# Substitutions in an antibody Fv designed against crossover junction endodeoxyribonuclease

Target, crossover junction endodeoxyribonuclease: MTAVLGIDPGCSGALVLVTEQGGYIDHLAMPTIKVGTKSRVNGAAVAAWVRQYGITHAYLEQVGAMPGQGTASMFTFGHAAGVAEGILQGLGIPYTLVTPQAWKKSAGLIGSDKDAARSRAIQLYPELRALDAKAKGQAIADALLIARFGIGVK

Starting Fv: VH: QVQLVQSGAEVKKPGSSVKVSCKASGYTSTLYYISWVRQAPGQGLEYLGYIVMKHGYTNYNDKFKGRVTITADKSTSTAYMELSSLRSEDTAVYYCARSSESSDPGSLDVWGQGTMVTVSS VL: DVVMTQSPLSLPVTLGQPASISCRSSQSLLSKFGHTLLYWFQQRPGQSPRRLIYKASNLDSGVPDRFSGSGSGTDFTLKISRVEAEDVGVYYCMQGVQGPPTFGQGTKLEIK

Modelled complex:
């Protein structure tokens, strides 16, 4: 199997599957489930989707604290990343954590505005209409660029 | 017993377009890819692009970008390749090929029978 | 694009004897994940191509075990231990490491 998984964790994130050459295969907007009043990553839905593919390696964005981020927001994001990592471990999928700085530097996006990743992904994947949606397209774009960083293509 | 069956041979004039169909059968999954590859008479193989049948995403070889359009009808499990602005050097056998349901689009493990397209004045 | 170069381009072989086809790539076909993304196809006269070997050395289902693939990096070989009449055709190598996939020029195998 030569398929590679890129993951932008969090309830607003996405999973993206690409070839080892960086060709788009599929994506999934992060599925969620209500737990009390909060949305959480739906781990069962993620696992079910991931199991349909033979995945050689996954690249998961590393969670880090950001200036001005509240404690509840940090916990929610950390929990979502933990669910993604736990699924990779449980399914025996080899993976690497990728810092936002590393993949943004590789894509030439350091110091760019927050829509720059989506603009870059549209350049690379002009036929991928899902990128046209600003919020969901941004998550897909981030996951695509994370995967491309992992496989070593620009 | 996955099978790919293509439409019949075509004779076209320069400047026109051709659309070749590729019907897939025997699949047990909703996820598969159809690639298009051509072979000019007495020549080797040249990759054109692929389509993901699940949602219609396409990827093209830059050499043919702007002239090739790959589409799909998911309800009939049929992919189409349309080549426009035909030239004599586009005379070739056009193949569809699938990649396995969980594999790389470039793996090409099942091939259609081929469709001869002749471009002549 | 990755350039794939086959040799020989024409290979006359006596029935029952071994055959060997070389394929060389312009860059390494070893993926970051340890896979060698090299594929072999056979095209019999008047037929569609058929995949024989995937990832350099793995024999496809239904392919006779007299076929084998080997090599790494940039140099690859397809071998037929004893050529049979049904082996006549053109053999192509293909790389899957960089888009678009690219093929060698083909090697035409004939019985002397």
């Amino acid at each position: 199997m030569t398929a590679v998984l890129g993951i932008d964790p969090g309830c607003s994130g996405a999973l993206v599957l690409v070839t080892e050459q960086g060709g788009y295969i599929d994506h999934l907007a992060m599925p969620t489930i209500k737990v009390g009043t909060k949305s959480r990553v739906n781990g069962a839905a993620v696992a079910a989707w991931v199991r349909q593919y033979g995945i050689t390696h996954a690249y998961l964005e590393q969670v880090g604290a950001m200036p001005g981020q509240g404690t509840a927001s940090m916990f929610t994001f950390g929990h979502a990343a933990g669910v993604a990592e736990g699924i990779l471990q449980g399914l025996g999928i080899p993976y690497t954590l990728v810092t936002p700085q590393a993949w943004k530097k590789s894509a030439g996006l350091i110091g760019s505005d927050k829509d720059a990743a989506r603009s870059r992904a549209i350049q690379l994947y002009p036929e991928l209409r899902a990128l046209d949606a600003k919020a969901k397209g941004q998550a897909i774009a981030d996951a695509l660029l994370i995967a491309r960083f992992g496989i070593g293509v620009k | 017993q996955v099978q790919l069956v293509q439409s019949g041979a075509e004779v076209k004039k320069p400047g026109s377009s051709v659309k070749v169909s590729c019907k897939a059968s025997g699949y047990t999954s909703t996820l598969y890819y159809i690639s298009w590859v051509r072979q000019a008479p007495g020549q080797g193989l040249e990759y054109l692009g692929y389509i993901v049948m699940k949602h219609g995403y396409t990827n093209y070889n830059d050499k043919f970008k702007g002239r090739v359009t790959i589409t799909a009808d998911k309800s009939t499990s049929t992919a189409y390749m349309e080549l426009s602005s035909l030239r004599s050097e586009d005379t070739a056998v056009y193949y569809c090929a699938r990649s396995s349901e969980s594999s790389d689009p470039g793996s090409l493990d099942v091939w259609g029978q081929g469709t001869m397209v002749t471009v002549s004045s | 694009d990755v350039v794939m170069t086959q040799s020989p381009l024409s290979l006359p072989v006596t029935l029952g004897q071994p055959a060997s086809i070389s394929c060389r790539s312009s860059q390494s076909l070893l993926s970051k994940f340890g896979h060698t993304l090299l594929y072999w196809f056979q095209q019999r006269p008047g037929q569609s191509p058929r995949r024989l070997i995937y990832k350099a050395s793995n024999l496809d289902s239904g392919v006779p075990d007299r076929f084998s693939g080997s090599g790494s990096g940039t140099d690859f070989t397809l071998k037929i231990s004893r050529v049979e009449a049904e082996d006549v055709g053109v053999y192509y190598c293909m790389q899957g490491v960089q888009g678009p996939p690219t093929f060698g020029q083909g090697t035409k195998l004939e019985i002397k």

The site included the target's N-terminus, the stretch from Thr19 to His27 with its acidic Glu20 and Asp26, and the segment from Trp49 to Tyr59, along with residues around Glu127 and Ile151. All structures and outcomes described here were computed rather than measured. Binder residues carry the prefix H: (heavy chain) or L: (light chain), target residues carry none, and each chain is numbered sequentially. Each trial was compared with the parent sequence, the best design at that point.

## Trial 1: H:Ser103Val and H:Asp104His

In CDR-H3, H:Ser103, which grazed Met1, became valine, and H:Asp104, which brushed Thr2 and Gln21, became histidine. The pair was predicted to diminish binding. No reliable pose emerged, and the faint original contacts did not explain the loss.

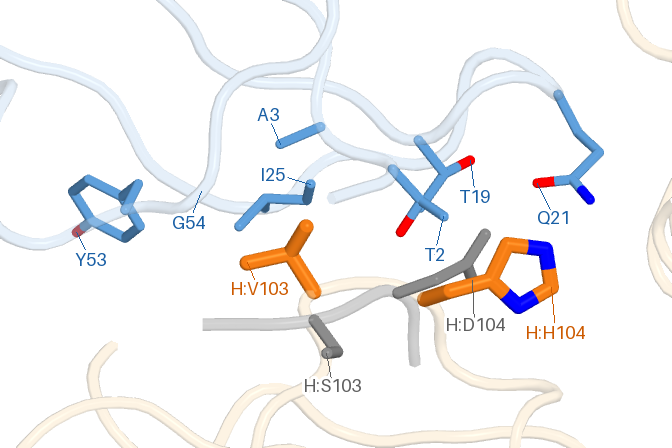
H:Ser103Val and H:Asp104His, with old side chains in gray, new ones in orange, and target residues including Thr2, Gln21 and Tyr53 in blue. Here and below, any dashes link polar atoms that lie close in one sampled model; the text counts only contacts that most of the models share.

## Trial 2: L:His35Glu

Glutamate replaced L:His35, a CDR-L1 residue in marginal contact with Thr2, Glu20 and Thr56. A large predicted loss followed. The variant could not be placed with confidence, but a carboxylate beside Glu20 would plausibly have been repelled.

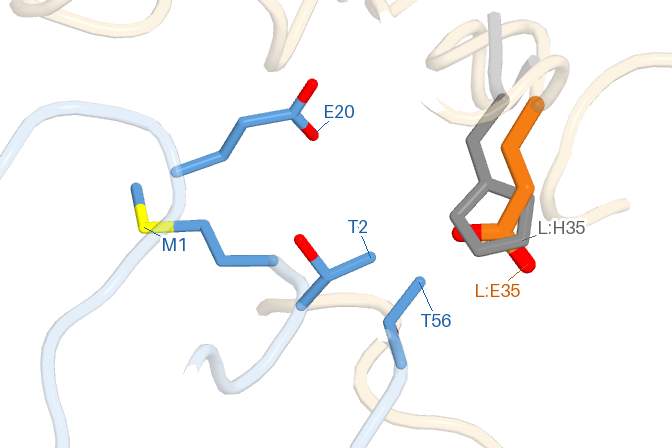
L:His35Glu beside target Met1, Thr2, Glu20 and Thr56.

## Trial 3: H:Lys54Leu and H:Ser102Leu

Leucine replaced both H:Lys54 in CDR-H2, which formed a salt bridge with Asp26, and H:Ser102 in CDR-H3, which skimmed Met1 and Gln52 through Gly54. The variant was far inferior by the score, and its pose was uncertain. Leucine cannot form a salt bridge, making position 54 the likelier cause, although the substitutions were not separated.

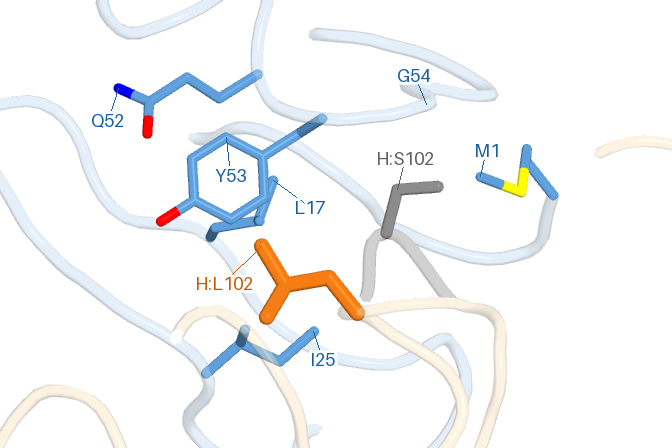
H:Ser102Leu, laid onto the parent's pose, near target Met1, Gln52, Tyr53 and Gly54.

## Trial 4: H:Thr30Ser and H:Lys54Asn

H:Thr30 in CDR-H1, which had no persistent target contact, became serine, while H:Lys54, the partner of Asp26, became asparagine. Predicted binding fell sharply, with no dependable pose. Asparagine is polar but short and neutral, so it probably could not replace the charge pairing.

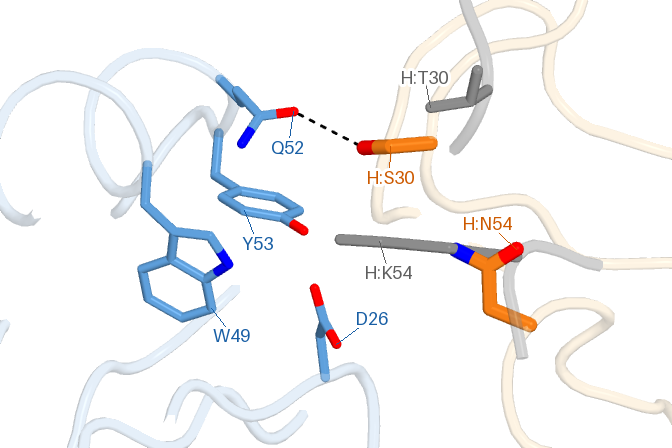
H:Lys54Asn and H:Thr30Ser with target Asp26, Trp49, Gln52 and Tyr53.

## Trial 5: L:Ser31Lys

L:Ser31 in CDR-L1, hydrogen-bonded to Glu20, was changed to lysine. This was predicted to diminish binding greatly, and the new contacts could not be assigned. Although lysine complements glutamate in charge, it may have been too long for a space suited to a small hydroxyl side chain.

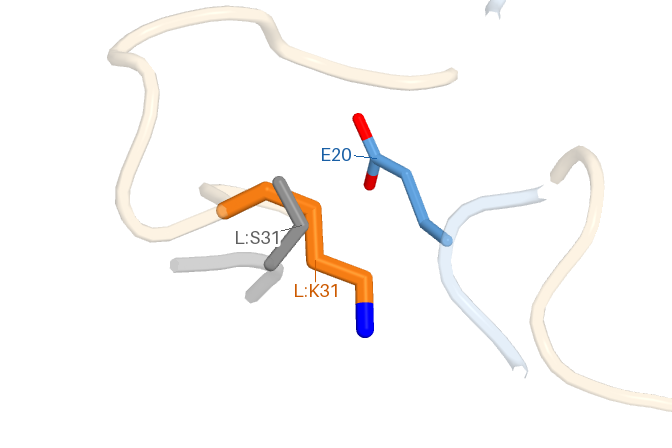
L:Ser31Lys next to target Glu20.

## Trial 6: H:Val52Ala and H:Lys54Arg

In CDR-H2, alanine replaced H:Val52, which lightly touched Tyr24 and Ile25, and arginine replaced H:Lys54 opposite Asp26. The result was a large predicted loss without a settled pose. Keeping the positive charge was therefore not enough. The broader arginine may have fitted poorly, or alanine may have left a gap near Ile25.

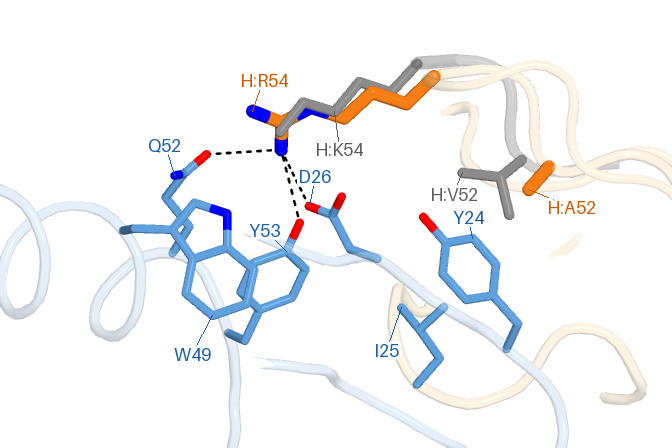
H:Lys54Arg and H:Val52Ala with target Tyr24, Ile25 and Asp26.

## Trial 7: L:Phe33Asp

Aspartate replaced L:Phe33 in CDR-L1, whose ring nestled among Val4, Glu20, Thr56, His57, Tyr59 and Ile151. By the score, the variant was far inferior. No trustworthy structure resulted, but the substitution presumably removed broad packing and put a negative charge near Glu20.

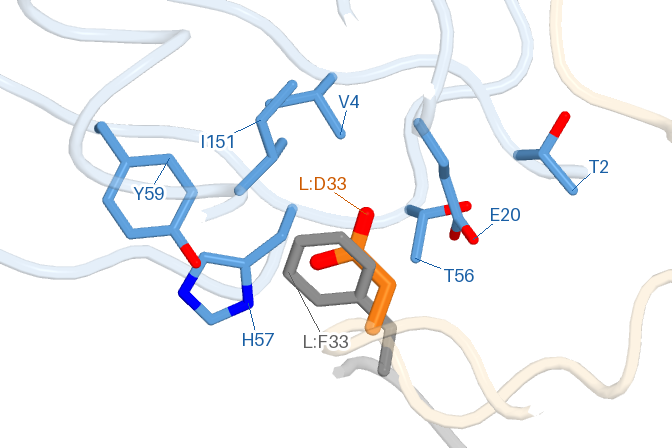
L:Phe33Asp, laid onto the parent's pose, among target Val4, Glu20, His57, Tyr59 and Ile151.

## Trial 8: H:Tyr33Asn

H:Tyr33 in CDR-H1, which rested against Ile25, became asparagine. The substitution brought a predicted loss and left the pose undetermined. A small amide probably covered the hydrophobic Ile25 less well than a ring did.

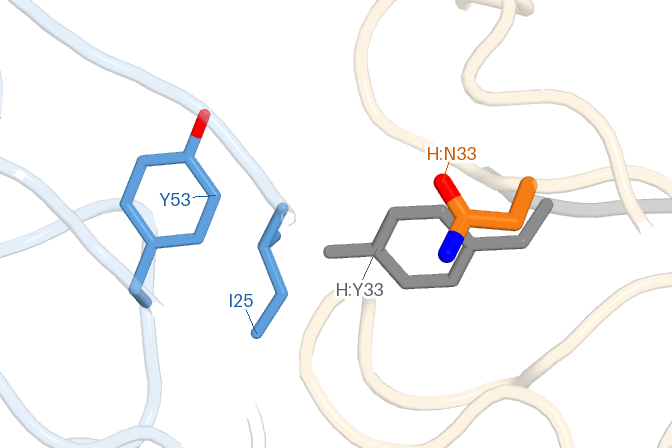
H:Tyr33Asn near target Ile25 and Tyr53.

## Trial 9: L:Phe33Arg

Arginine took the place of L:Phe33 in the pocket lined by Val4, Glu20, Tyr59 and their neighbors. Binding was predicted to diminish steeply, and no clear placement was obtained. With both charges faring badly, this pocket appeared to prefer a neutral ring, even over a possible partner for Glu20.

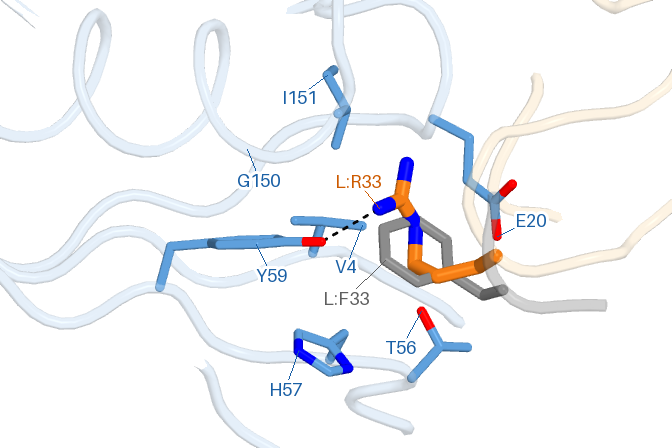
L:Phe33Arg among target Val4, Glu20, His57, Tyr59 and Ile151.

## Trial 10: H:Tyr57Trp

H:Tyr57 in CDR-H2, which lay against Tyr24, Glu127 and Leu128, was enlarged to tryptophan. The variant was inferior by the score. Its contacts remained uncertain, though the fused rings may have been too bulky for this surface. The starting Fv was still the parent sequence.

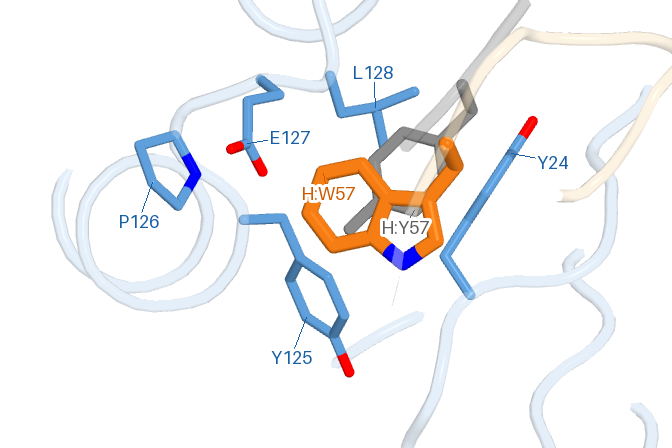
H:Tyr57Trp beside target Tyr24, Glu127 and Leu128.

## Trial 11: H:Tyr33Phe and H:His55Ser

H:Tyr33, resting on Ile25, became phenylalanine. H:His55 in CDR-H2, which contacted Tyr24 and Asp26 and hydrogen-bonded to the latter, became serine. Together they gave a large predicted gain, and the variant became the parent sequence.

H:Phe33 now touched Met1 and Thr19 as well as Ile25, and H:Ser55 hydrogen-bonded to the Ile25 backbone. Further hydrogen bonds joined H:Lys54 to Gln52 and L:His35 to Glu20. Removing the tyrosine hydroxyl may have let the ring settle onto a largely nonpolar patch, while serine may have allowed CDR-H2 closer to the target strand. Neither substitution was tested alone.

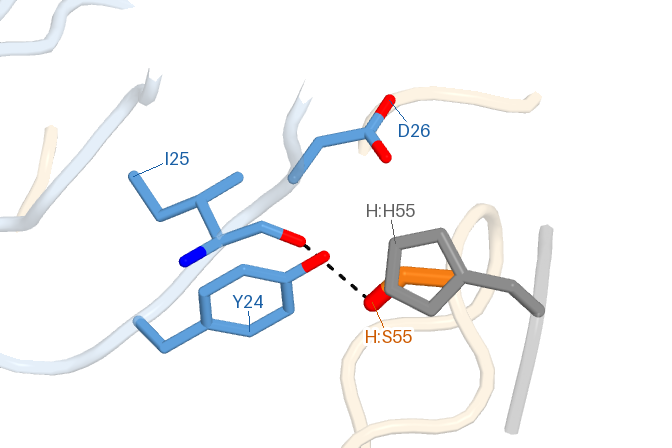
H:His55Ser with target Tyr24, Ile25 and Asp26.

## Trial 12: H:Leu31Ser and L:Phe33Tyr

Serine replaced H:Leu31 in CDR-H1, which leaned on Tyr53, and tyrosine replaced L:Phe33, which sat against Val4, Glu20, Thr56, His57 and Ile151. The combination was far inferior by the score.

The pose shifted, and H:Ser31 made no lasting contact. L:Tyr33 stayed in the pocket, trading Ile151 for packing and a hydrogen bond with Tyr59. Some new packing appeared elsewhere, but H:Lys54 lost its hydrogen bonds to Gln52 and Tyr53, and H:Tyr57 left Glu127. Losing leucine's hydrophobic contact may have unsettled the heavy chain, although this trial could not apportion the effect.

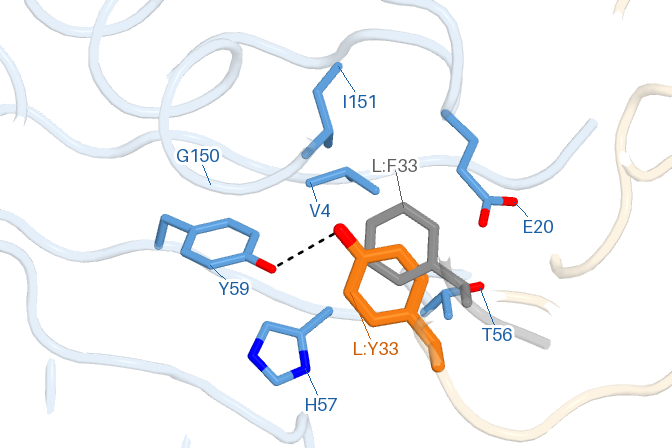
L:Phe33Tyr among target Val4, Glu20, His57 and Tyr59.

## Trial 13: H:Val52Ala and H:Lys54Asn

H:Val52, now packed against Ile25, became alanine. H:Lys54, which paired with Asp26 and hydrogen-bonded to Gln52 and Tyr53, became asparagine. The predicted loss was large, and the complex could not be modelled reliably. The shorter side chains probably fell short of their partners. As before, replacing H:Lys54 accompanied a steep decline.

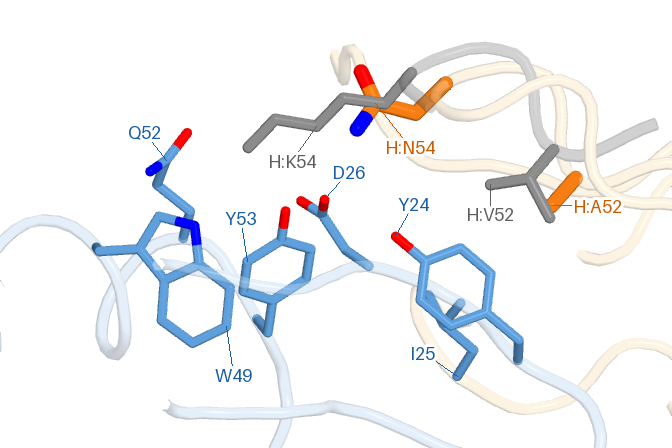
H:Lys54Asn and H:Val52Ala with target Ile25, Asp26, Gln52 and Tyr53.

## Trial 14: H:Ser55Arg and L:Phe33Tyr

Arginine replaced H:Ser55, which hydrogen-bonded to the Ile25 backbone, and tyrosine replaced L:Phe33 in the pocket by Val4 and His57. The pair was predicted to boost binding and was carried forward.

H:Arg55 lay along Tyr24 and Asp26, formed a salt bridge with Asp26 and hydrogen-bonded to the His27 backbone. L:Tyr33 again hydrogen-bonded to Tyr59. H:Lys54 gained packing against Asp26 but lost its bond to Gln52, and the L:Val97 backbone bonded to Gln21. Added positive charge at Asp26 and a satisfied tyrosine hydroxyl could each have helped. The result also suggested that H:Leu31Ser had been the main liability in trial 12.

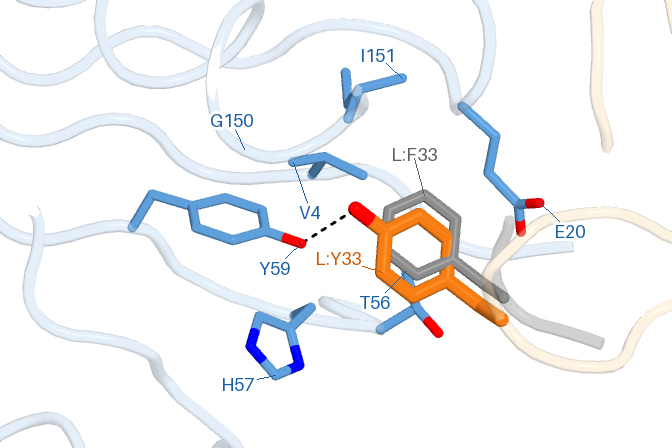
L:Phe33Tyr with target Val4, Thr56, His57 and Tyr59.

## Trial 15: H:Glu101Ile

H:Glu101 in CDR-H3, which only grazed Met1, became isoleucine. The variant was superior by the score and became the parent sequence.

H:Ile101 packed against Met1 and Tyr53. Main-chain hydrogen bonds linked H:Ile101 and H:Ser102 to Gly54, and H:Ser103 to Gln52. H:Pro105 also reached Met1, while L:His35 lost its bond to Glu20. A branched hydrophobic side chain probably suited the methionine and aromatic ring better than a carboxylate, letting the loop lie close enough for backbone pairing.

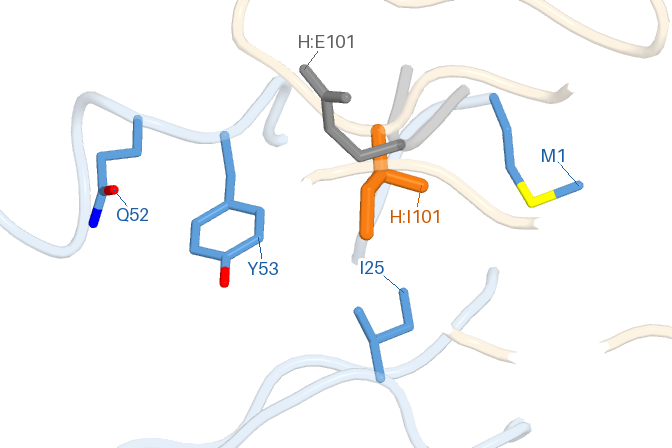
H:Glu101Ile near target Met1, Ile25, Gln52 and Tyr53.

## Trial 16: H:Ser102Tyr and L:Tyr33Val

H:Ser102, backbone-bonded to Gly54, became tyrosine, and L:Tyr33, which filled its pocket and hydrogen-bonded to Tyr59, became valine. The outcome was a predicted loss.

H:Tyr102 contacted Met1, Ala3 and Gly54 and hydrogen-bonded to the backbones of Thr2 and Gly54, but L:Val33 reached only Glu20. Among other rearrangements, H:Phe33 left Met1 and H:Thr58 lost its hydrogen bond to Glu127. The underfilled pocket likely outweighed any benefit of H:Tyr102, whose own effect remained unknown.

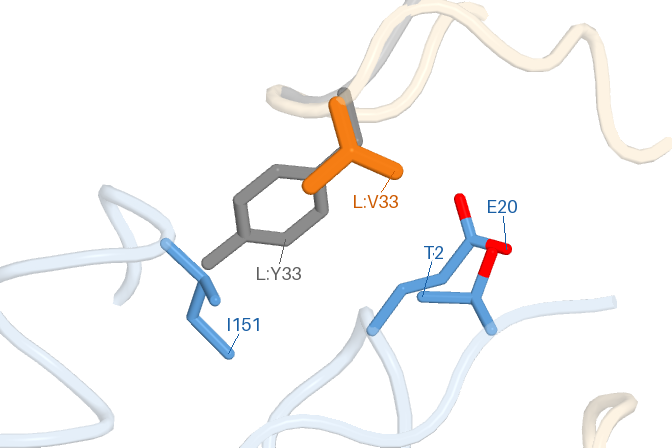
L:Tyr33Val, with the parent laid onto the new pose, near target Thr2, Glu20 and Ile151.

## Trial 17: H:Phe33Val and L:Tyr33Gln

Valine replaced H:Phe33, which covered Met1, Thr19 and Ile25, and glutamine replaced L:Tyr33, which contacted Val4, Glu20, Thr56, His57 and Tyr59. These substitutions were predicted to diminish binding.

H:Val33 retained only Met1. L:Gln33 packed against Val4, His57 and Ile151 and hydrogen-bonded to Tyr59 and the Gly150 backbone, but no longer rested on Glu20 or Thr56. These polar bonds apparently did not compensate for the lost aromatic surface, though either substitution could have dominated.

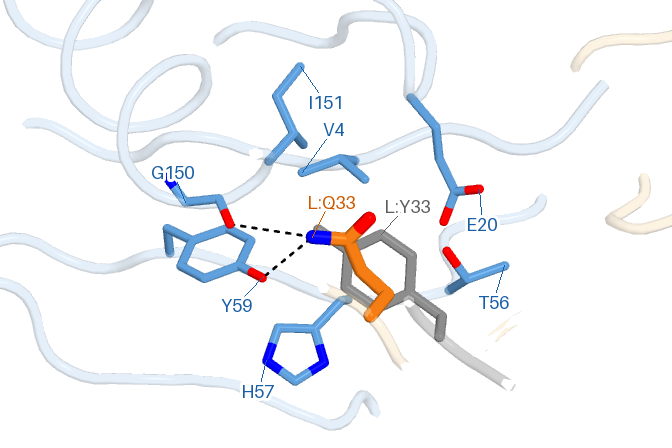
L:Tyr33Gln among target Val4, His57, Tyr59, Gly150 and Ile151.

## The final sequence and what the predictions favored

The best design, from trial 15, was far superior to the start by the score. It differed by H:Tyr33Phe, H:His55Arg (by way of serine), H:Glu101Ile and L:Phe33Tyr, and its interface was predicted with confidence.

Final Fv: VH: QVQLVQSGAEVKKPGSSVKVSCKASGYTSTLYFISWVRQAPGQGLEYLGYIVMKRGYTNYNDKFKGRVTITADKSTSTAYMELSSLRSEDTAVYYCARSSISSDPGSLDVWGQGTMVTVSS VL: DVVMTQSPLSLPVTLGQPASISCRSSQSLLSKYGHTLLYWFQQRPGQSPRRLIYKASNLDSGVPDRFSGSGSGTDFTLKISRVEAEDVGVYYCMQGVQGPPTFGQGTKLEIK

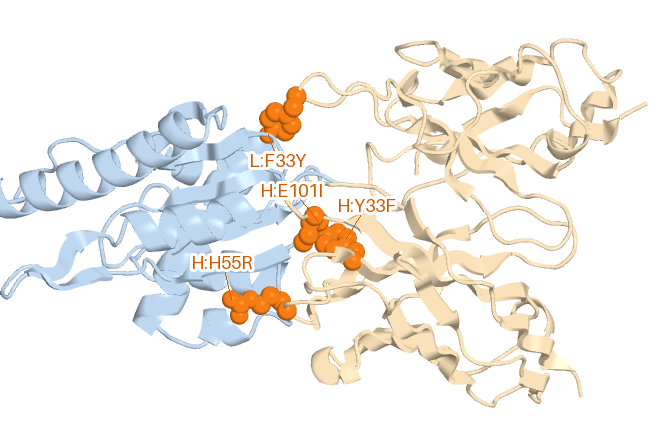
The final complex, with the target in pale blue, the binder in pale orange, and side chains that differ from the start as orange spheres.

The predictions favored aromatic rings at position 33 of both chains: H:Phe33 over Met1, Thr19 and Ile25, and L:Tyr33 in the pocket by Val4 and Tyr59. At Asp26 they favored the positive charges of H:Lys54 and H:Arg55. Around Met1 and Tyr53 they favored the aliphatic H:Ile101, with CDR-H3 pairing to the target backbone. H:Leu31, H:Val52 and H:Tyr57 supplied further packing. Among the gains, only that of H:Glu101Ile was isolated.

The predictions disfavored either charge at L:33, glutamate at L:35, lysine in place of the small L:Ser31, tryptophan at H:57, and the paired changes at H:103 and H:104. Variants that gave up either position 33 ring or H:Leu31 also scored worse. Every variant lacking H:Lys54 showed a large predicted loss, even with arginine there, so although each carried another substitution, the predictions favored leaving that lysine in place.